Contacts and Mutations at an Antibody Fv Interface with Ribosome-Binding Factor A

A loop tyrosine is the most distinctive feature of this site on ribosome-binding factor A from Mycoplasma, a protein that assists maturation of the small ribosomal subunit. The binder is an antibody Fv, with one heavy-chain and one light-chain variable domain. Everything said here about structure and binding is inferred by computation, not observed by experiment.

Target sequence: MSTVTHQKKEKMFLRAVSQIISEEIKNVNVSYSTVTDVKLSRDGSHLNVYLTFESSKERSLESLQKARGFIRTQLSKRVSLRKVPEIHLKHDSSMETGKRIDEILENIKNNEK

Starting binder sequence, heavy chain then light chain: VH: EVQLQESGPSLVKPSQTLSLTCSVTGDSITKMSWSWIRKFPGNKLEYMGYISYSGHTSYHPSLKSRISITRDTSKNQHYLQLSSVTTEDTATYYCANRVLGYWGEGTLVTVSA VL: DIVLTQSPATLSVTPGDSVSLSCRASQSILFKLHWYQQKSHESPRLLIKYADELLSGIPSRFSGSGSGTDFTLSINSVETEDFGMYFCQQTFAFPETFGGGTKLEIK

The two are predicted to dock like this:
């Protein structure tokens, strides 16, 4: 799959999954949630969906996992693709990762003194 | 067609509780998420909070100690309560459904002695 | 909170002019920006969702563009019914926030 085609698919999935999660999921007790990124595997068979939550992120993510099948079904209705990827819901930890890296670098500086 | 109408007192005294009702016709409130937004003099809009399909609430942090959003599914209504009001709470209050872009007509609430 | 800065605050034009309204976010909000019109004594009306998706029933002279932090609402050949306030809104992070608005008025 070409890089341009892969990026176009990722943008399409980002929009579709964002709308499905915000507009169509019912009967799942989650806090206000936002899809922040998606990553599509090179063969198009797996889609990682990264989210943040207003509160109770672990509980909200666990509850949302129960809707993966529904999300995949709604995605198949919104996109004209022969193969709809498996959906993997993940917490977006990019801010925590960056903070942890900064802490490691500060510790290295202190130890060199 | 979904229609929303806010109702409640137009004048509230300081330190009292502002109570508003959003009446929804044309569909069940359990099928959608509903928001309360207010517009201050000078055209500043503030998102106050929302209630999800399942009744989960999220509130603006600056209002969290004073705000309550509830619903009565048998009456197809949502309610806003804002306690301990001051003159700074004078605004036009809207209920809305963000997903479909439906807003009520709005109701002006003046907080004055 | 994510701050949305709209410019200009007021835009004075003659019907038939084409205009662009700016909304800038204090951090990336991806495509999760929405545009509203509010005329005097009316409730806000959603024009464009997700930066560039025009709602059904909204005239095609309206269009949206942008992503990340810089967003534009364009009106091609302004008509007399277009005068009023325009607000942007982000739904990327809670609490949702609105811009301060742009007043589109007749010259």
């Amino acid at each position: 799959m070409s890089t341009v085609t892969h990026q176009k698919k990722e943008k399409m999935f980002l929009r579709a999954v964002s709308q499905i999660i915000s507009e169509e999921i019912k009967n799942v007790n989650v806090s206000y949630s936002t899809v922040t990124d998606v990553k599509l595997s090179r063969d198009g068979s797996h889609l990682n969906v990264y989210l943040t939550f207003e509160s109770s992120k672990e509980r909200s993510l666990e509850s949302l996992q129960k809707a993966r099948g529904f999300i995949r079904t709604q995605l198949s209705k919104r996109v004209s693709l022969r193969k709809v990827p498996e959906i993997h819901l993940k917490h977006d930890s990019s801010m925590e990762t960056g903070k942890r890296i900064d802490e490691i670098l500060e510790n290295i500086k202190n130890n060199e003194k | 067609e979904v229609q929303l109408q806010e109702s409640g007192p137009s004048l509230v005294k300081p330190s009292q509780t502002l109570s508003l009702t959003c009446s929804v016709t044309g569909d069940s409130i359990t099928k959608m998420s509903w928001s309360w937004i207010r517009k201050f003099p000078g055209n500043k809009l503030e998102y106050m909070g929302y209630i999800s399909y399942s009744g989960h609430t999220s509130y603006h942090p600056s209002l969290k100690s004073r705000i309550s959003i509830t619903r009565d599914t048998s009456k197809n209504q949502h309610y806003l309560q804002l306690s301990s009001v001051t003159t700074e709470d004078t605004a036009t209050y809207y209920c809305a459904n963000r997903v479909l872009g439906y807003w009520g007509e709005g109701t002006l609430v003046t907080v004055s002695a | 909170d994510i701050v949305l800065t709209q410019s200009p605050a007021t835009l004075s034009v003659t019907p038939g002019d084409s205009v662009s309204l700016s909304c800038r976010a204090s951090q990336s909000i991806l495509f999760k920006l929405h545009w509203y019109q509010q005329k005097s004594h009316e409730s806000p009306r959603l024009l464009i969702k997700y930066a560039d998706e025009l709602l059904s029933g909204i005239p095609s002279r309206f269009s949206g563009s942008g992503s990340g932090t810089d967003f534009t609402l364009s009106i091609n050949s302004v008509e007399t019914e277009d005068f009023g306030m325009y607000f942007c809104q982000q739904t990327f992070a809670f609490p949702e926030t609105f811009g301060g608005g742009t007043k589109l008025e007749i010259k």

Residues are numbered sequentially along each chain. The loop tyrosine is target Tyr32, and in the starting model both chains meet it: heavy-chain Tyr50 and light-chain Phe94 and Glu96 pack on it, Glu96 also hydrogen-bonds to it, and the backbone of light-chain Thr91 forms another hydrogen bond. Around it lie a helix carrying target Leu14, Arg15, Ser18, Gln19, Ser22 and Glu23, a loop from Lys26 to Ser31, and a strand from Thr34 to Thr36. The light chain covers much of the helix and strand, with Asp52 and Glu53 forming salt bridges to target Arg15. The heavy chain lies mainly over the loop and the end of the helix. Each trial below places its mutations in the template, meaning the best design so far.

1. If valine in place of light-chain Phe31 goes ahead, the template is predicted to be by far the better binder of the target, so it stays unchanged. Phe31 sits in the first light-chain CDR loop and packs on target Leu14 and Arg15. The model does not place Val31 with confidence, so its contacts cannot be compared. A likely reason for the loss is that valine is smaller than phenylalanine and has no aromatic ring to cover the helix.

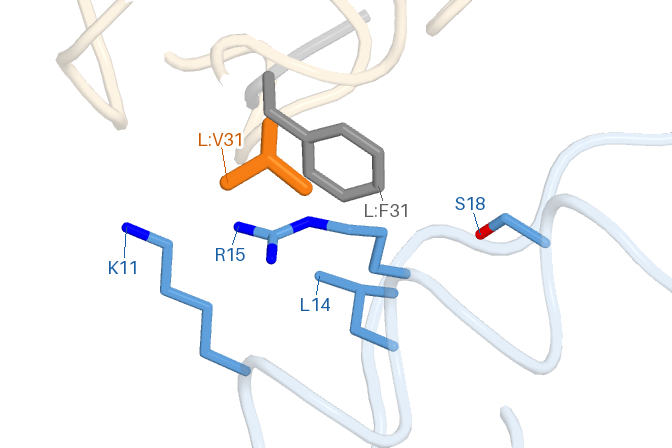
Light-chain Phe31 (gray) and its valine replacement (orange), with target Lys11, Leu14, Arg15 and Ser18 in blue. Here and below, any dashes link polar atoms that lie close in one sampled model; only those that persist from model to model count as bonds in the text.

2. Curator note: with isoleucine in place of light-chain Phe94, the binder is predicted to bind the target far worse, and the template is kept. Phe94, in the third light-chain CDR loop, packs on target Tyr32 and Glu54. No reliable position emerges for Ile94. Isoleucine is greasy but not aromatic, which may make it a poorer partner for the target tyrosine.

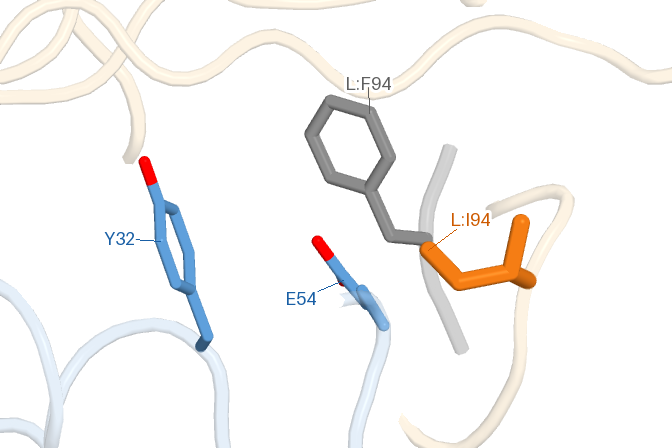
Light-chain Phe94 and its isoleucine replacement, with target Tyr32 and Glu54.

3. Introduced into the template together, leucine in place of heavy-chain Tyr50 and tyrosine in place of light-chain Phe31 produce a large predicted loss in binding to the target, and neither is carried forward. Heavy-chain Tyr50, in the second heavy-chain CDR loop, packs on target Tyr32, while light-chain Phe31 packs on target Leu14 and Arg15. Neither new side chain is placed confidently. The pair removes an aromatic ring at one position and adds a polar group at the other, and the trial cannot say which change matters more.

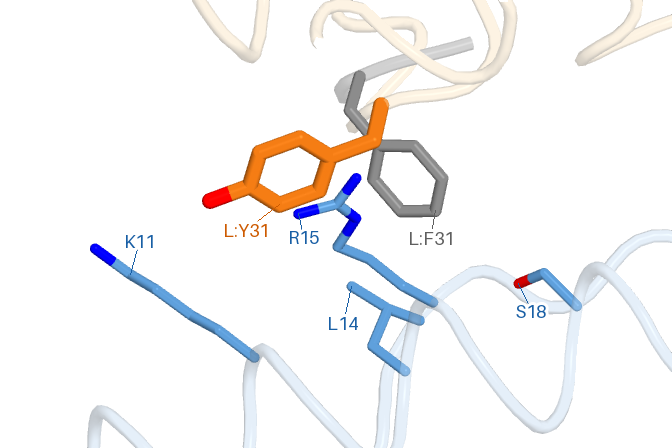
Light-chain Phe31 and its tyrosine replacement, with target Lys11, Leu14, Arg15 and Ser18.

4. If leucine in place of light-chain Phe31 goes ahead, the template is expected to outperform the result by a wide margin, and it remains in place. The original side chain packs on target Leu14 and Arg15; the model gives no trustworthy placement for Leu31. Leucine is nonpolar and fairly large, so greasiness alone does not seem to be enough here. The missing aromatic ring is a plausible cause.

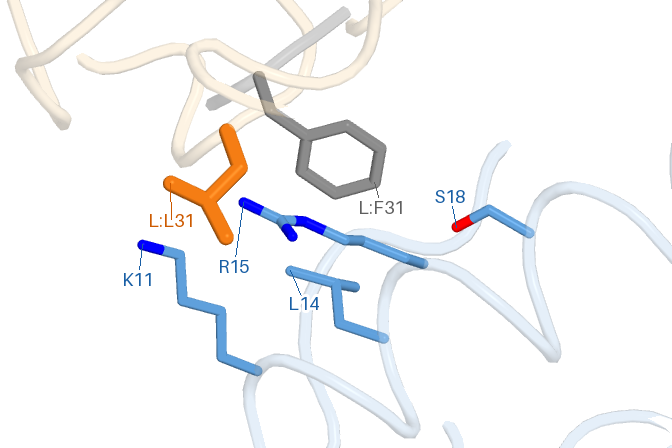
Light-chain Phe31 and its leucine replacement, with target Lys11, Leu14, Arg15 and Ser18.

5. Curator note: with tyrosine in place of light-chain Phe31 and glycine in place of light-chain Asp52, the binder is predicted to bind the target far worse, so the template stands. Phe31 packs on target Leu14 and Arg15, and Asp52, in the second light-chain CDR loop, forms a salt bridge with the same arginine. The new interface is not modelled confidently. Glycine has no charged side chain with which to pair with Arg15, which may contribute, but the two effects are not separated.

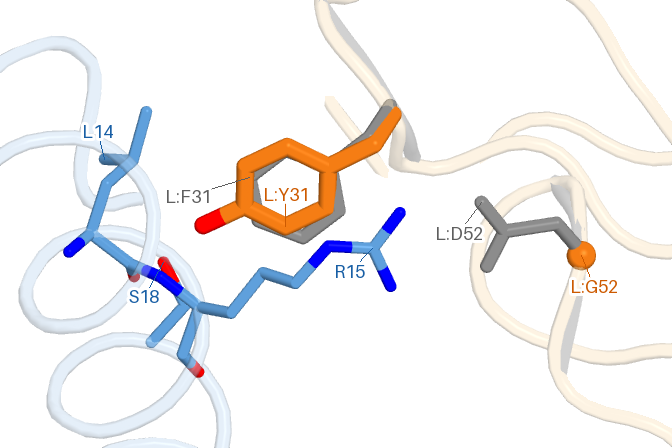
Light-chain Phe31 to tyrosine and Asp52 to glycine, with the variant laid onto the earlier design's pose, and target Leu14, Arg15 and Ser18.

6. Introduced into the template, glutamate in place of light-chain Phe31 produces a predicted loss in binding to the target, plain but not among the largest, and the mutation is dropped. Phe31 packs on target Leu14 and Arg15. Glu31 is modelled in a salt bridge with Arg15 instead, and neighboring light-chain Leu30 now packs on Leu14. Arg15 already has acidic partners in the template, so another negative charge may not repay the lost aromatic packing.

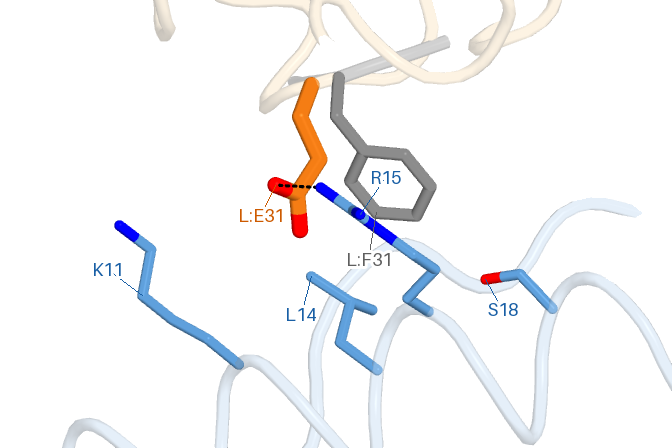
Light-chain Phe31 and its glutamate replacement, with target Lys11, Leu14, Arg15 and Ser18.

7. If tyrosine in place of light-chain Phe92 goes ahead, the template is predicted to be roughly matched as a binder of the target, and it is retained. Phe92, in the third light-chain CDR loop, makes a backbone hydrogen bond to target Thr34 and packs on Thr36. Tyr92 keeps both contacts and also packs on target Met95. Elsewhere, light-chain Leu30 gains packing on target Leu14, and light-chain Tyr50 on target Glu23. The contacts do not explain why these additions bring no clear predicted benefit.

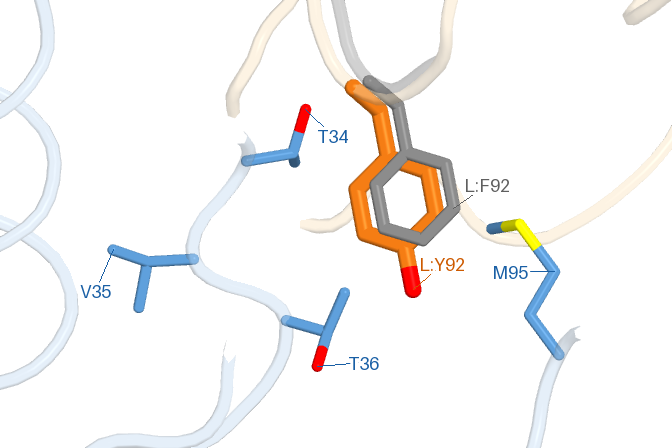
Light-chain Phe92 and its tyrosine replacement, with target Thr34, Val35, Thr36 and Met95.

8. Curator note: with isoleucine in place of heavy-chain Ser54 and leucine in place of light-chain Phe31, the binder is predicted to bind the target far worse, and the template is unchanged. Ser54, in the second heavy-chain CDR loop, makes only slight contact with target Val28 and Asn29, whereas Phe31 packs on Leu14 and Arg15. Neither replacement has a dependable modelled position. Leucine at light-chain position 31 gives a similarly large predicted loss by itself, so the effect of Ile54 remains unknown.

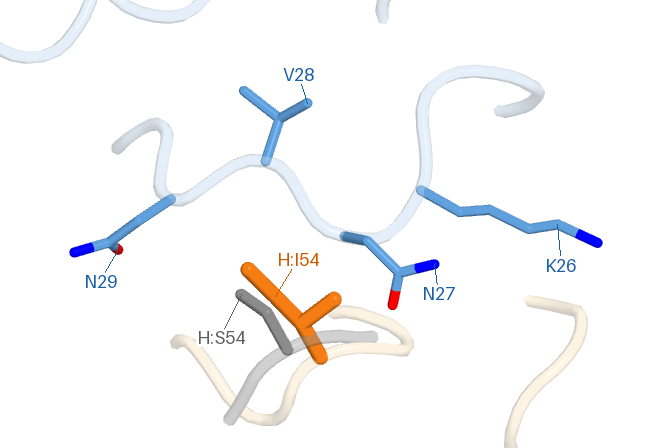
Heavy-chain Ser54 and its isoleucine replacement, with target Lys26, Asn27, Val28 and Asn29.

9. Introduced into the template, serine in place of heavy-chain Tyr53 produces a predicted gain in binding to the target, and the mutation is carried forward into a new template. Tyr53, in the second heavy-chain CDR loop, has a side chain that hydrogen-bonds to the backbone of target Ser22 and Glu23 and packs on Ile25 and Lys26. The much smaller Ser53 makes only light contact with Ile25, Lys26 and Asn27. Contacts are lost rather than gained, so they do not explain the predicted improvement.

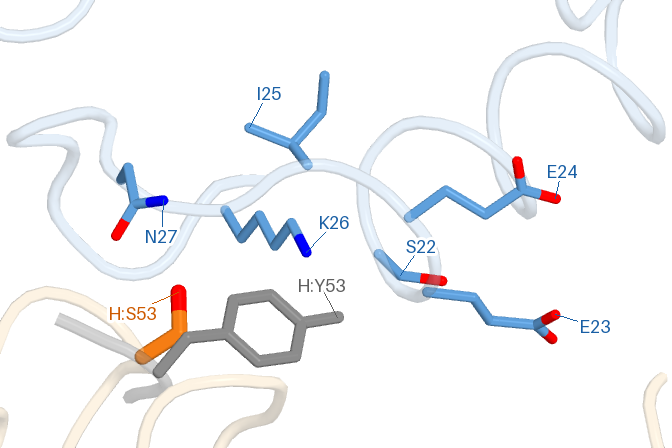
Heavy-chain Tyr53 and its serine replacement, with target Ser22, Glu23, Glu24, Ile25, Lys26 and Asn27.

10. If tyrosine in place of light-chain Lys32 goes ahead, the earlier template is predicted to be outperformed as a binder of the target, and the mutation joins the template. In the first light-chain CDR loop, the Lys32 side chain hydrogen-bonds to target Ser18 and to the backbone of target Val35, and packs on Thr34. The new tyrosine keeps all of these contacts and also packs on Ser18. Light-chain Thr91 regains a backbone hydrogen bond to target Tyr32. Tyrosine combines an aromatic surface with a polar group, which may suit this mixed patch better than a charged lysine.

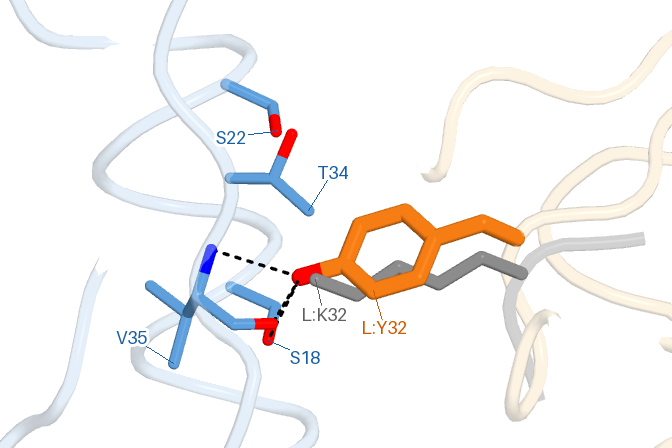
Light-chain Lys32 and its tyrosine replacement, with target Ser18, Ser22, Thr34 and Val35.

11. Curator note: with tyrosine in place of heavy-chain His56, the binder is predicted to bind the target about the same, so the template is kept. His56, in the second heavy-chain CDR loop, packs on target Val30 and Ser31. Tyr56 preserves that packing and adds a hydrogen bond to target Ser55. The extra bond has no clear predicted payoff, and the contacts alone do not show why.

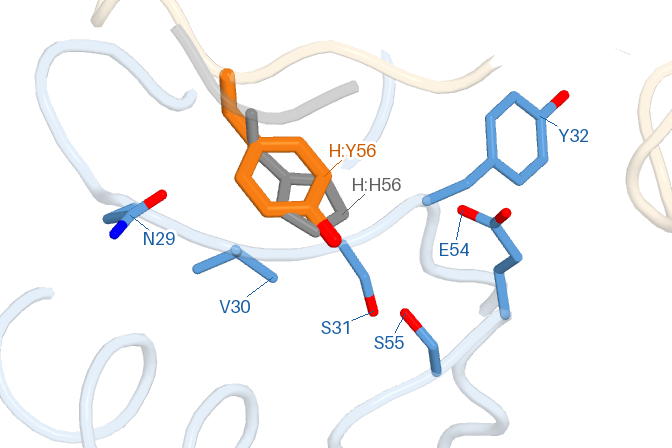
Heavy-chain His56 and its tyrosine replacement, with target Asn29, Val30, Ser31, Tyr32, Glu54 and Ser55.

12. Introduced into the template together, tyrosine in place of heavy-chain His56 and serine in place of light-chain Thr91 produce no clear predicted change in binding to the target, and neither is adopted. Tyr56 again packs on target Val30 and Ser31 and hydrogen-bonds to Ser55. Ser91, in the third light-chain CDR loop, keeps the backbone hydrogen bond that Thr91 makes to target Tyr32. Because that bond comes from the backbone, it plausibly tolerates a small change of side chain.

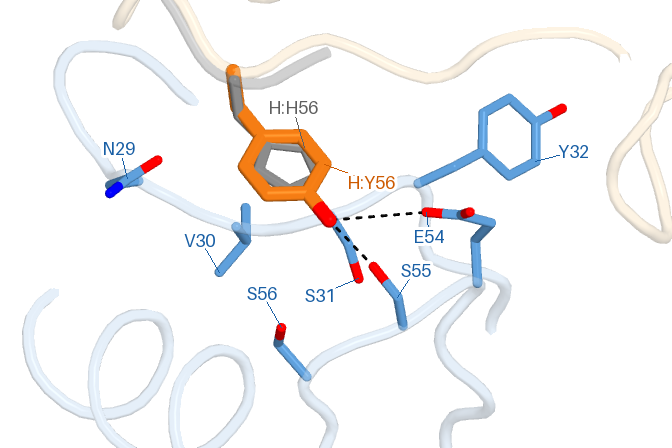
Heavy-chain His56 and its tyrosine replacement, with target Asn29, Val30, Ser31, Tyr32, Glu54, Ser55 and Ser56.

13. If lysine in place of heavy-chain Arg98 goes ahead, the template is predicted to be approximately matched as a binder of the target, and it stays as it is. Arg98, in the third heavy-chain CDR loop, has a side chain that hydrogen-bonds to the backbone of target Ser22 and packs on target Tyr32. Lys98 makes only marginal contact with that tyrosine. The positive charge is preserved, but most of the local contact is not, which suggests that Arg98's contacts add little to the prediction.

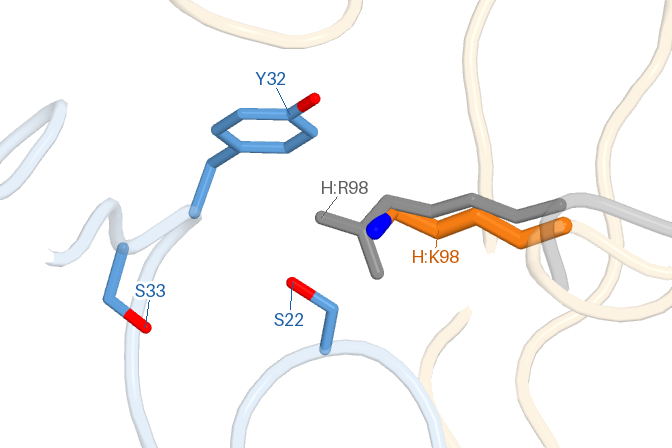
Heavy-chain Arg98 and its lysine replacement, with target Ser22, Tyr32 and Ser33.

14. Curator note: with asparagine in place of heavy-chain His56, the binder is predicted to bind the target about equally well, and the template is retained. His56 packs on target Val30 and Ser31; Asn56 hydrogen-bonds to target Asn29 instead. One plausible reading is that the new polar contact offsets the lost packing.

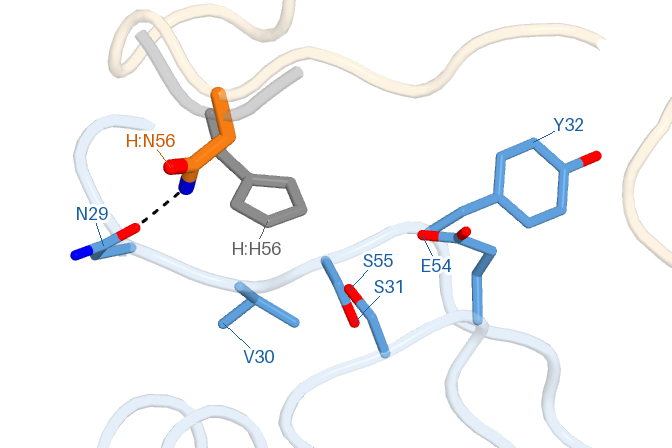
Heavy-chain His56 and its asparagine replacement, with target Asn29, Val30, Ser31, Tyr32, Glu54 and Ser55.

15. Introduced into the template together, serine in place of heavy-chain Lys31 and leucine in place of light-chain Glu96 produce a predicted gain in binding to the target, and both are carried forward. Lys31, in the first heavy-chain CDR loop, has little contact with target Lys26, while Ser31 makes a backbone hydrogen bond to it. Glu96, in the third light-chain CDR loop, both packs on and hydrogen-bonds to target Tyr32; Leu96 keeps only the packing. Removing one of two nearby positive charges may help, but the trial does not divide the gain between the mutations.

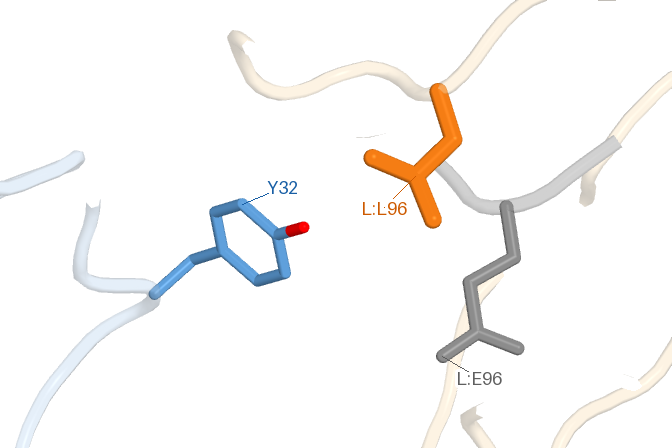
Light-chain Glu96 and its leucine replacement, with target Tyr32.

16. If phenylalanine in place of light-chain Tyr50 goes ahead, the template is predicted to be about matched as a binder of the target, and it is not replaced. Tyr50, in the second light-chain CDR loop, makes a backbone hydrogen bond to target Arg15, packs on Gln19 and hydrogen-bonds to Glu23. Phe50 keeps the first two contacts but loses the third, and heavy-chain Arg98 no longer packs on target Tyr32. The retained aromatic ring may account for much of this position's tolerance.

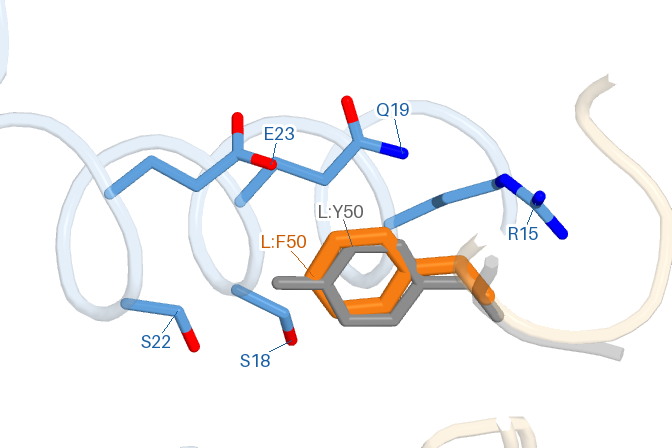
Light-chain Tyr50 and its phenylalanine replacement, with target Arg15, Ser18, Gln19, Ser22 and Glu23.

The overall best design is the template from trial 15. It carries heavy-chain Ser31 and Ser53 and light-chain Tyr32 and Leu96, and it is predicted to bind far better than the starting design.

Final binder sequence, heavy chain then light chain: VH: EVQLQESGPSLVKPSQTLSLTCSVTGDSITSMSWSWIRKFPGNKLEYMGYISSSGHTSYHPSLKSRISITRDTSKNQHYLQLSSVTTEDTATYYCANRVLGYWGEGTLVTVSA VL: DIVLTQSPATLSVTPGDSVSLSCRASQSILFYLHWYQQKSHESPRLLIKYADELLSGIPSRFSGSGSGTDFTLSINSVETEDFGMYFCQQTFAFPLTFGGGTKLEIK

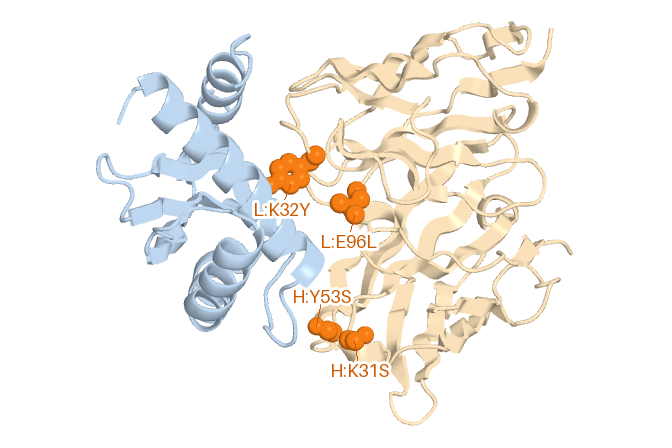
The whole final complex, with the target in pale blue, the binder in pale orange and the side chains that differ from the start as orange spheres.

What this target wants, as far as the predictions go, is an aromatic light-chain surface over the helix and around target Tyr32. The clearest requirement is phenylalanine at light-chain position 31, against target Leu14 and Arg15: valine, leucine and glutamate are each predicted to be worse there. Tyrosine appears at that position only alongside other mutations, so its own effect is unresolved. Phenylalanine is also favored over isoleucine at light-chain position 94, beside target Tyr32 and Glu54. At light-chain position 32, the predictions favor tyrosine, which is both aromatic and polar, over lysine.

On the heavy chain, small serine is favored over tyrosine at position 53, although the contacts do not say why. Serine at heavy-chain position 31 and leucine at light-chain position 96 are favored as a pair, not as separately proven choices. Heavy-chain positions 56 and 98 and light-chain positions 50 and 92 tolerate the single replacements tried, so added or lost contacts there are weak guides. Light-chain Asp52 and Glu53 give target Arg15 acidic partners in the final model and are sensible to keep, though neither is tested alone. The main thing to avoid is giving up the phenylalanines at light-chain positions 31 and 94 for aliphatic side chains, or trading the one at 31 for an extra salt bridge.